Biochemist: The target is the Halobacterial output domain-containing protein from Natronosalvus.

Target sequence: MSHRSPTDRLVRAGGTADRPIYYDDRRGTYHTWYDGGTYEPVTTAVLMGVSTALEADLETLEPLATAIDPEALDDLFTRSVRSRSRARARTNALVVSFEYAECGIRIHESGEIVIDPR

Starting binder: PPSLSEEALEELREEAEFLFEIFRRLGIGPVTVEFIFEDPEAIRFLADYLRRQFRDDDDGNYAVEQDPRRPDRLRIYALRRRR

This is the structural model for those sequences.
């Protein structure tokens, strides 16, 4: 694994040591990463990121299910990670976009989650 | 010119089948899923497959769009799904 600096221009905004959340001042967006190796659902990362972006307790947010089926979303990204490992000959990128809790959400196959509170 | 091997086409068909099943489940709209491929033939294959599968779904809950200015992208909208 080569040198990696995903946070070079980002400022720590919250999260935990295992799942830090960063803020990009230039775009006004929050960034966090999902890593399928921990078995945590991608939906958990989305909820924590939105909680940080809105400075709101998780319990006050609308359920994610009002915006997107959480199990389907988790299955999509779990499958994509395994497919990427097996099918190296194809270079594909998957991005899922939706609105949740008045935030624009983008989830990249690379694991990056971008939260735009507008 | 065609560039996809038989193995690549088989893998793409399996991916398309998986994606179709996922899209049937996602449906609390609007949700956009975008794929970026290096190979325009892969994009055409997936787009044709999903259009046929969504056409068989009488509810009209899904749209497959391709922007000619972005030929490496395929965009699928899942509209509000009624239960």
């Amino acid at each position: 694994m080569s040198h990696r600096s995903p946070t070079d221009r980002l400022v720590r905004a919250g999260g935990t040591a295992d799942r830090p959340i960063y803020y990009d001042d230039r775009r006004g967006t929050y960034h966090t990463w999902y890593d399928g190796g921990t078995y945590e659902p991608v939906t958990t990362a989305v909820l924590m990121g939105v909680s940080t972006a809105l400075e709101a307790d998780l319990e006050t947010l609308e359920p994610l299910a009002t915006a997107i089926d959480p199990e389907a979303l988790d299955d999509l990204f779990t499958r994509s990670v395994r497919s990427r490992s097996r099918a190296r000959a194809r270079t594909n990128a998957l991005v899922v976009s939706f609105e949740y809790a008045e935030c624009g959400i983008r989830i990249h196959e690379s694991g990056e989650i971008v939260i735009d509170p507008r | 010119p065609p560039s996809l091997s038989e193995e690549a086409l088989e893998e793409l068909r399996e991916e398309a089948e998986f994606l179709f099943e996922i899209f049937r489940r996602l449906g609390i709209g609007p949700v956009t899923v975008e794929f970026i491929f290096e190979d325009p033939e892969a994009i055409r294959f997936l787009a044709d497959y999903l259009r046929r599968q969504f056409r068989d779904d009488d509810d009209g809950n899904y749209a497959v769009e391709q922007d000619p200015r972005r030929p490496d992208r395929l965009r699928i909208y899942a509209l509000r799904r009624r239960r």

Structural biologist: Every structure and every effect on binding here is a computational prediction, not a measurement.

Biochemist: What happens with binder mutations Leu19 to Phe, Arg25 to Thr and Phe37 to Tyr?

Structural biologist: Leu19 grazes target Leu76, Arg25 rests on Ala72 and salt-bridges Asp75, and Phe37 lies against Asn92. Predicted binding is about unchanged, so the starting design remains the incumbent. Phe19 packs against Leu76 and Tyr37 keeps Asn92, but Thr25 loses the salt bridge. Gains and losses may cancel.

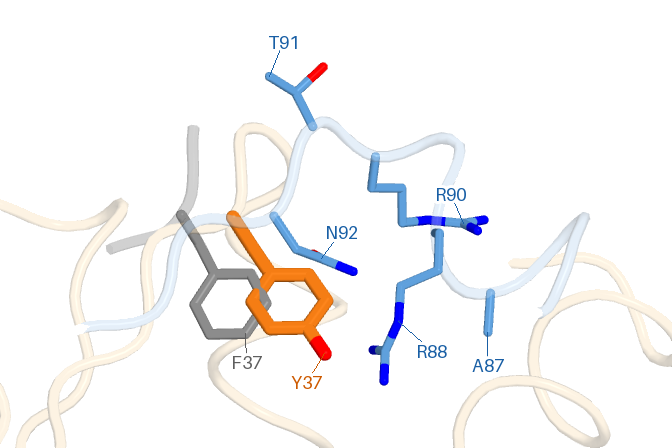
Phe37 to Tyr near target Thr91 and Asn92, with the old side chain gray, the new one orange and target residues blue. Here and below, any dashes link polar atoms that lie close in one sampled model; some don't hold up in repeat predictions, and the text doesn't count them.

Biochemist: And Val33 to Glu with Phe35 to Arg?

Structural biologist: These binder strand residues pack against target Val96 and Leu94, respectively. The variant is a much poorer predicted binder, with no reliable docking arrangement. A charge facing that hydrophobic surface is probably costly, though either mutation could be responsible.

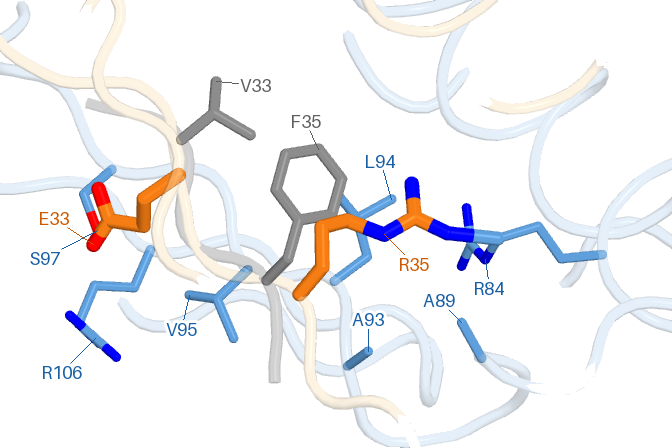
Val33 to Glu and Phe35 to Arg near target Ala93, Leu94 and Val95.

Biochemist: What about Glu11 to Arg and Phe35 to Tyr?

Structural biologist: Glu11 brushes target Arg90, while Phe35 sits on Leu94. The variant is a comparable predicted binder, and the incumbent stays. Both contacts persist, suggesting room for the added hydroxyl and little sensitivity to charge at 11.

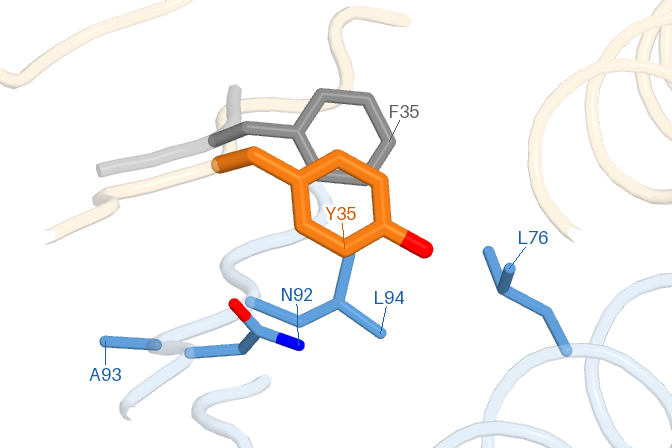
Phe35 to Tyr near target Leu76 and Leu94.

Biochemist: How do Phe18 to Trp and Thr32 to Val fare?

Structural biologist: Phe18, on the binder's first helix, packs against target Leu76 and Arg79. Thr32 makes a backbone hydrogen bond with Ser97. Predicted binding hardly moves, and neither mutation is kept. Trp18 also reaches Asp75, without evident benefit. Val32 preserves the hydrogen bond, which needs no side-chain hydroxyl.

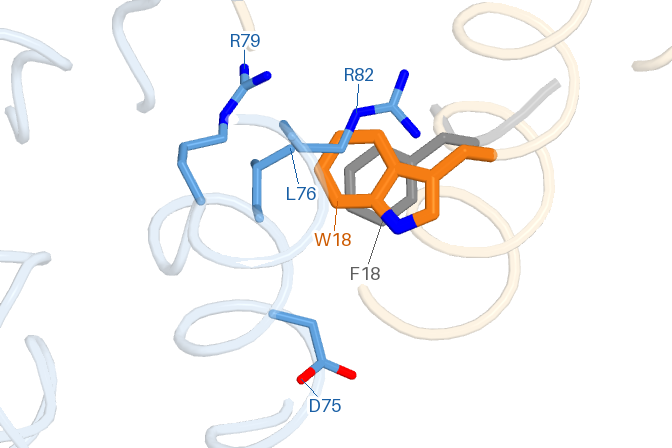
Phe18 to Trp beside target Asp75, Leu76 and Arg79.

Biochemist: What of Leu12 to Phe and Glu14 to Gln?

Structural biologist: Leu12 lightly touches target Arg90, and Glu14 skims Arg79. This is a poorer predicted binder. Phe12 packs on Arg90, but Gln14 has no stable contact. Binder Glu15 loses its salt bridge to target Arg79, and binder Leu26 its backbone bond to Asp69. The helix may sit less well, though the salt bridge also vanishes in variants that tie.

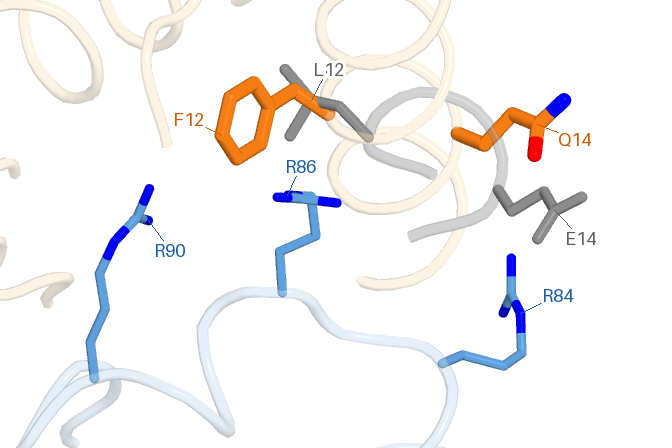
Leu12 to Phe and Glu14 to Gln near target Arg84, Arg86 and Arg90.

Biochemist: Take Arg25 to His, Ile28 to Tyr and Pro30 to Ile.

Structural biologist: Arg25 contacts target Ala72 and Asp75, Ile28 skirts Ala65 through Ala67, and Pro30 grazes Phe98. The result is a poorer predicted binder. His25 loses the salt bridge, and the larger loop residues gain no firm packing. Since the Thr25 variant ties without that bridge, the loop changes may contribute.

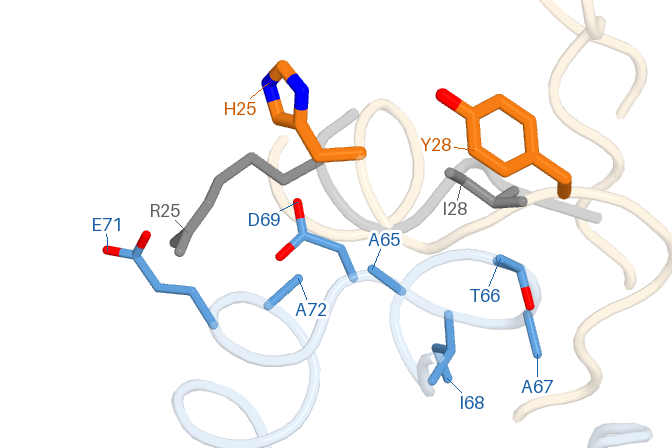
Arg25 to His and Ile28 to Tyr near target Thr66, Ala67, Asp69 and Ala72.

Biochemist: And Leu26 to Lys, Glu34 to Lys and Phe35 to Gln?

Structural biologist: Leu26 packs against target Ile68 and Ala72 and bonds to Asp69 through the backbone. Glu34 pairs with the backbone of Val95, and Phe35 covers Leu94. The variant is a far poorer predicted binder, and its placement is uncertain. Making hydrophobic contacts polar on both helix and strand plausibly undermines docking, but no single mutation can be blamed.

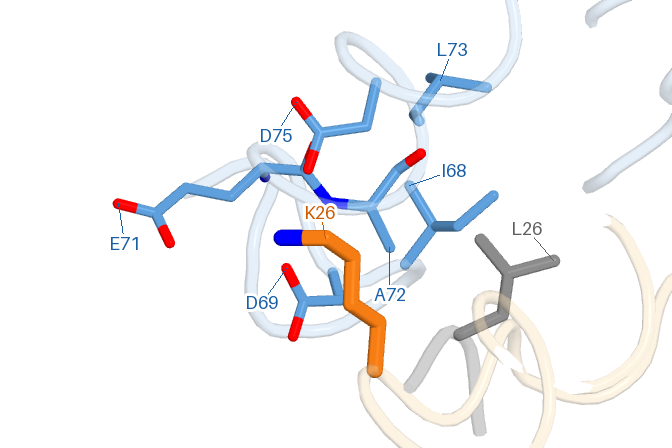
Leu26 to Lys, overlaid on the earlier design's pose, near target Ile68, Ala72 and Leu73.

Biochemist: What do Glu15 to Asp and Phe23 to Ile do?

Structural biologist: Glu15 salt-bridges target Arg79, while Phe23 has no consistent target contact. This is a better predicted binder and becomes the incumbent. Asp15 lies against Ser85, and Ile23 stays off the interface. Binder Ile28 now packs on target Thr66 and Ile68, while binder Phe18 loses its packing on Leu76. The binder may settle differently, through either mutation or both.

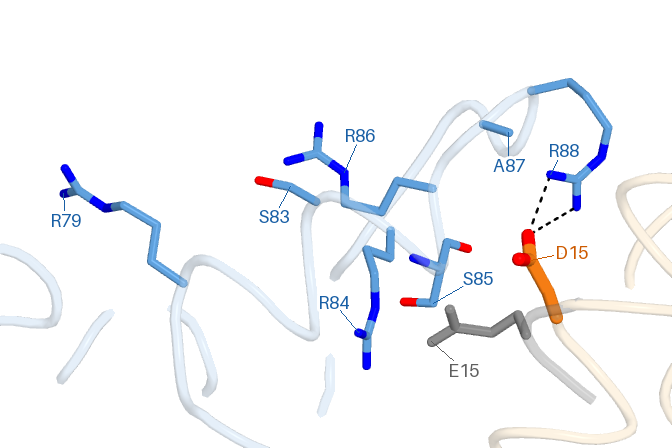
Glu15 to Asp near target Arg79 and Ser85.

Biochemist: How about Ala8 to Gln, Gly29 to Tyr and Pro30 to Arg?

Structural biologist: Ala8 has no lasting contact, Gly29 hydrogen-bonds to target Ala67 backbone to backbone, and Pro30 brushes Ser97 through Glu99. They give a poorer predicted binder. Gln8 and Arg30 add nothing, Tyr29 loses the hydrogen bond, and binder Ile28 slips off target Thr66. The loop may need a backbone shape that glycine adopts more easily.

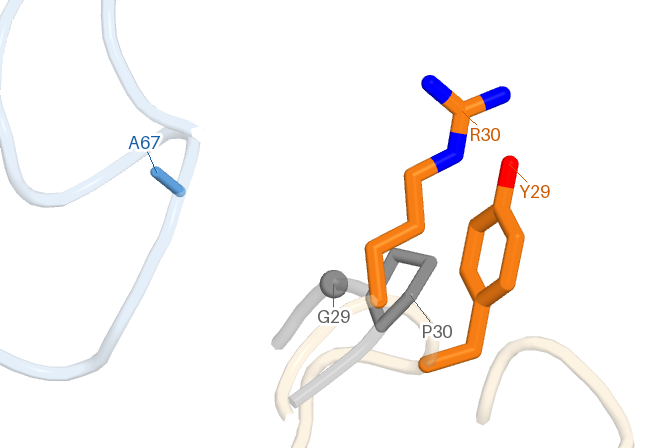
Gly29 to Tyr and Pro30 to Arg near target Ala67.

Biochemist: And Glu11 to Asp, Leu19 to Val and Leu26 to Met?

Structural biologist: Glu11 skims target Ala87 and Arg88, Leu19 grazes Leu76, and Leu26 nestles against Ile68, Ala72 and Leu73. This variant is a poorer predicted binder. Asp11 and Val19 remain marginal. Met26 contacts Ala67 and Ile68 but leaves Ala72 and Leu73, and binder Ile28 loses target Ile68. Branched leucine probably fits this hydrophobic patch better.

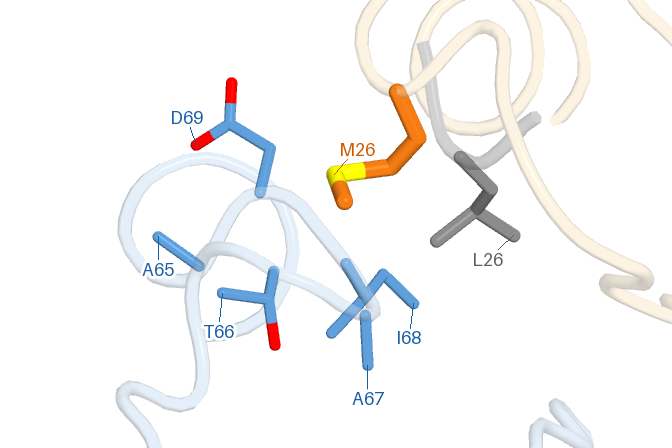
Leu26 to Met near target Ala67 and Ile68, with the old binder overlaid on the new pose.

Biochemist: What comes of Ile22 to Ala and Ile28 to Val?

Structural biologist: Ile22 packs against target Asp75 and Leu76, and Ile28 runs along Thr66 through Asp69. The pair makes a better predicted binder and is carried forward. Ala22 retains Leu76, and Val28 retains Thr66 through Ile68. Both pull away from an aspartate, perhaps easing an awkward fit, but the contacts do not clearly explain the gain.

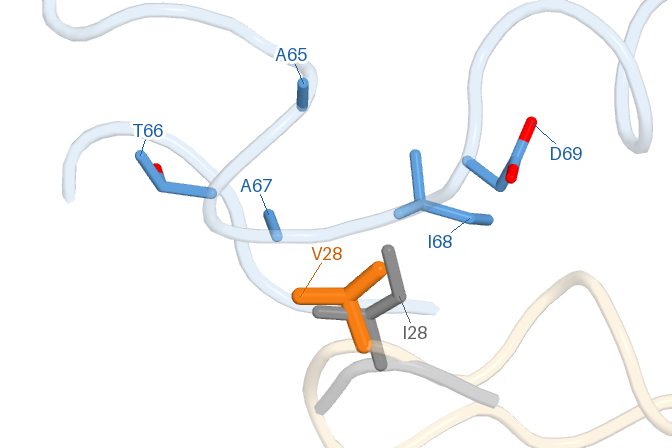
Ile28 to Val beside target Thr66, Ala67 and Ile68.

Biochemist: What about Ala8 to Ser, Phe35 to Arg and Phe37 to Leu?

Structural biologist: Ala8 brushes target Arg88, Phe35 sits on Leu94, and Phe37 grazes Thr91. This is a better predicted binder and the new incumbent. Arg35 forms a salt bridge with target Glu109, while Ser8 and Leu37 touch only lightly. Binder Val33 shifts from target Val96 to Leu94, and binder Val31 from Ile68 to Phe98. The new charge pair may help, with valine taking over the hydrophobic contact. That also makes Glu33 the likelier problem in the earlier Arg35 variant.

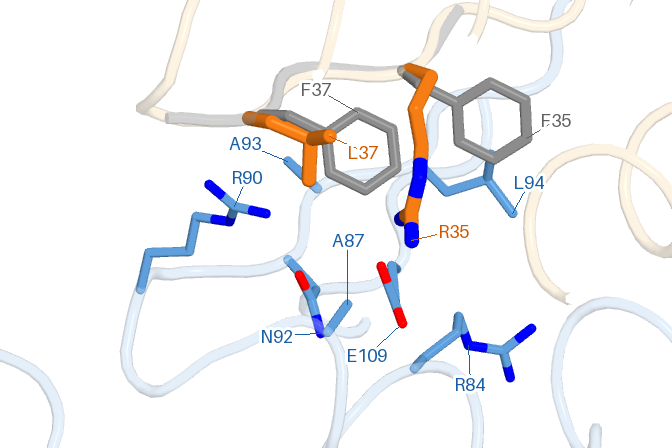
Phe35 to Arg and Phe37 to Leu near target Asn92, Leu94 and Glu109.

Biochemist: Consider Phe18 to Leu, Arg25 to Phe and Glu34 to Gln.

Structural biologist: Phe18 contacts target Leu76, Arg79 and Arg84, Arg25 holds Ala72 and Asp75, and Glu34 pairs with Val95. The combination is a poorer predicted binder. Gln34 keeps the backbone bond, but Leu18 loses Arg84 and Phe25 loses the salt bridge. Binder Val31 and Val33 also lose their packing, so the cost may be cumulative.

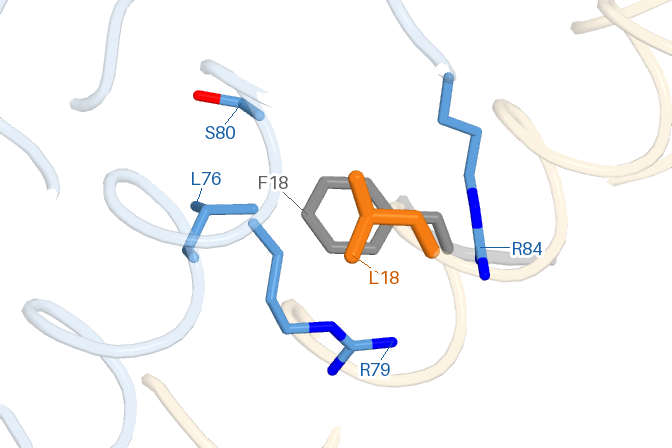
Phe18 to Leu near target Leu76, Arg79 and Arg84.

Biochemist: And Glu11 to Asn, Glu14 to Asp and Leu37 to Tyr?

Structural biologist: Glu11 skims target Ala87, Glu14 has no regular partner, and Leu37 brushes Asn92. The variant is an equivalent predicted binder and is not adopted. Asn11 and Asp14 make no stable contacts. Tyr37 packs on Asn92, possibly offset by binder Val33 losing target Leu94.

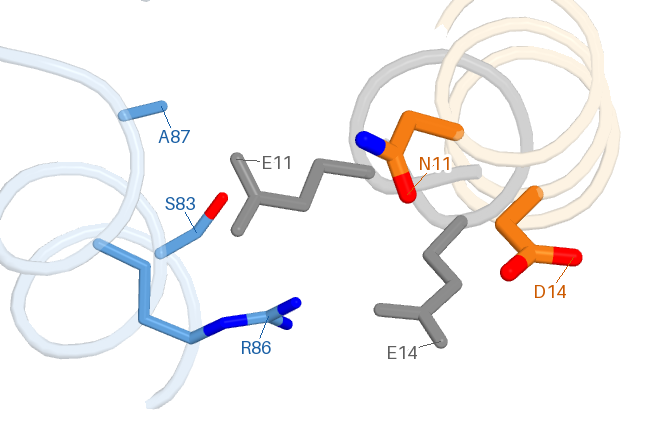
Glu11 to Asn and Glu14 to Asp near target Ser83, Arg86 and Ala87.

Biochemist: How do Glu7 to Gln, Glu11 to Ile and Phe18 to Gln compare?

Structural biologist: Glu7 has no steady partner, Glu11 grazes target Ala87, and Phe18 packs against Leu76, Arg79 and Arg84. Predicted binding is much the same, so the incumbent holds. Gln7 and Ile11 stay clear of the target, and Gln18 merely brushes Arg79 and Ser83. The ring at 18 seems less important than its contacts suggest.

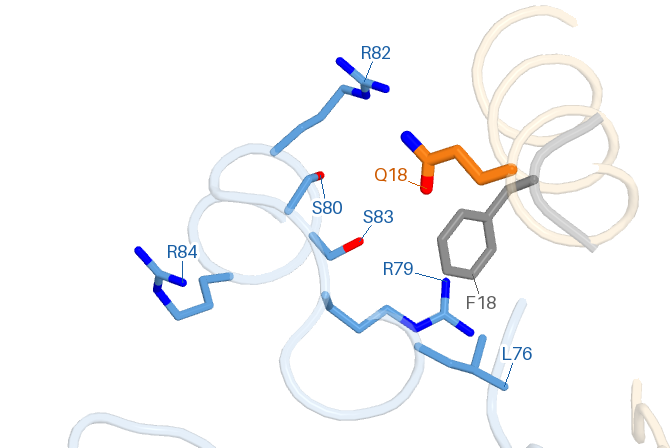
Phe18 to Gln near target Leu76, Arg79, Ser83 and Arg84.

Biochemist: What about Gly29 to Arg and Thr32 to Ile?

Structural biologist: Gly29 and Thr32 make backbone bonds with target Ala67 and Ser97, respectively. This one is a poorer predicted binder. Both bonds survive, and Arg29 adds a salt bridge to Glu62, a hydrogen bond to Thr66's backbone and packing on Ala67. However, binder Val28 loses target Ala67 and Asp69. As with Tyr29, replacing glycine may distort the loop, though Ile32 could contribute.

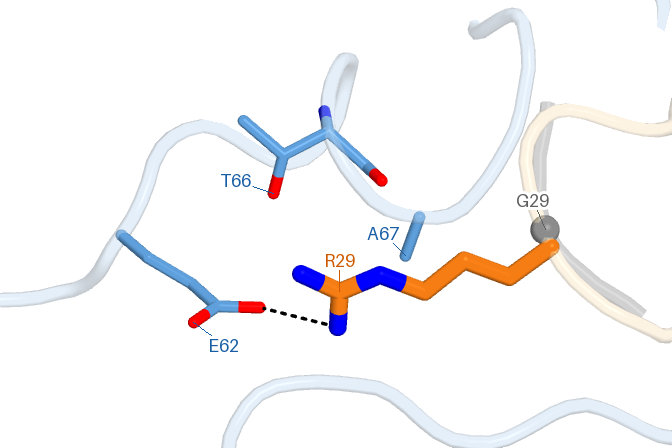
Gly29 to Arg near target Glu62, Thr66 and Ala67.

Biochemist: And Glu7 to Asp with Ile36 to Leu?

Structural biologist: Glu7 makes no consistent contact, while Ile36 packs on target Ala93 and bonds to its backbone. The variant is a similar predicted binder and is set aside. Leu36 keeps both interactions, so either isomer seems to fit, and Asp7 remains unengaged. A new salt bridge from binder Glu34 to target Arg106 brings no clear gain.

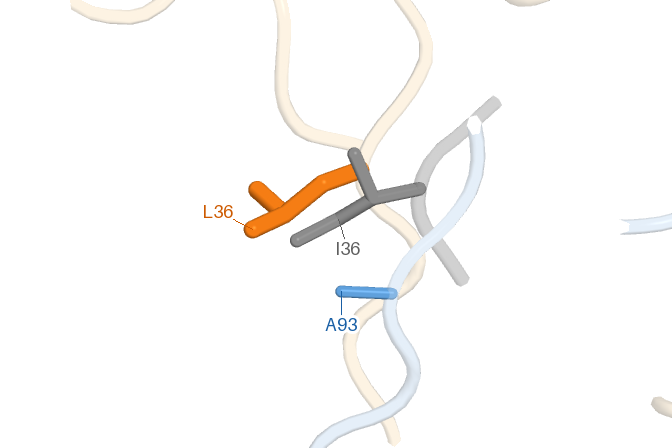
Ile36 to Leu beside target Ala93.

Biochemist: What do Glu11 to Val, Ala22 to Leu and Pro30 to Ala give?

Structural biologist: The original residues lightly touch target Ala87, Leu76 and Phe98, respectively. Predicted binding is essentially level, and the incumbent stays. Val11 loses contact, Ala30 remains peripheral, and Leu22 packs on Leu76. Position 22 apparently tolerates bulk, so smallness alone may not explain the earlier gain.

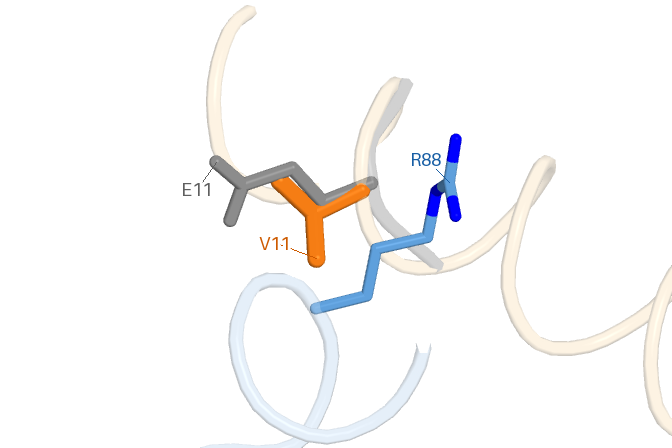
Glu11 to Val near target Arg88, with the old binder overlaid on the new pose.

Biochemist: Which design is best overall?

Structural biologist: The one carrying Ser8, Asp15, Ala22, Ile23, Val28, Arg35 and Leu37. It is a far better predicted binder than the start, with a confidently modelled interface.

Final binder: PPSLSEESLEELREDAEFLFEAIRRLGVGPVTVERILEDPEAIRFLADYLRRQFRDDDDGNYAVEQDPRRPDRLRIYALRRRR

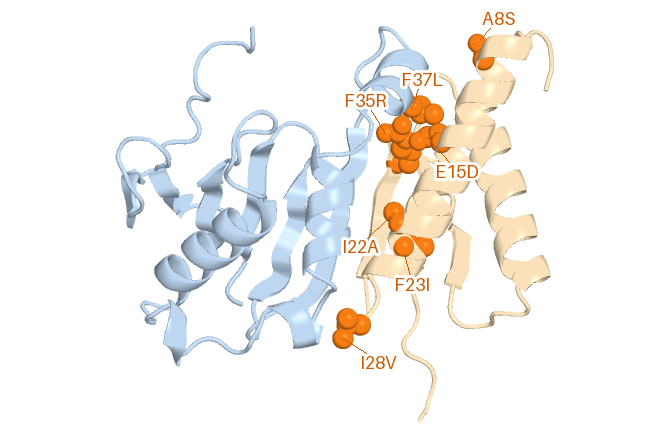
The final complex, with the target pale blue, the binder pale orange and side chains that differ from the start as orange spheres.

Biochemist: What does this target want from a binder?

Structural biologist: The predictions favor a strand whose positions 32, 34 and 36 pair with the backbones of target Ser97, Val95 and Ala93, tolerating some side-chain variation. Binder Val31 and Val33 supply hydrophobic packing on target Phe98 and Leu94, and Arg35 meets target Glu109. Binder Glu38 and Asp39 complement target Arg90 and Arg88.

On the helix, they favor Leu26 against target Ile68, Ala72, Leu73 and Val96, followed by a compact Val28 and a Gly29 that bonds to target Ala67. Binder Phe18 and Arg25 contact the target's helix around Leu76 and Asp75, though each is replaceable in some combinations.

They disfavor charge at binder positions 26 and 33, methionine at 26 and bulky replacements for Gly29. Because mutations come in groups, these assignments are inferences, and extra contacts alone do not ensure better predicted binding.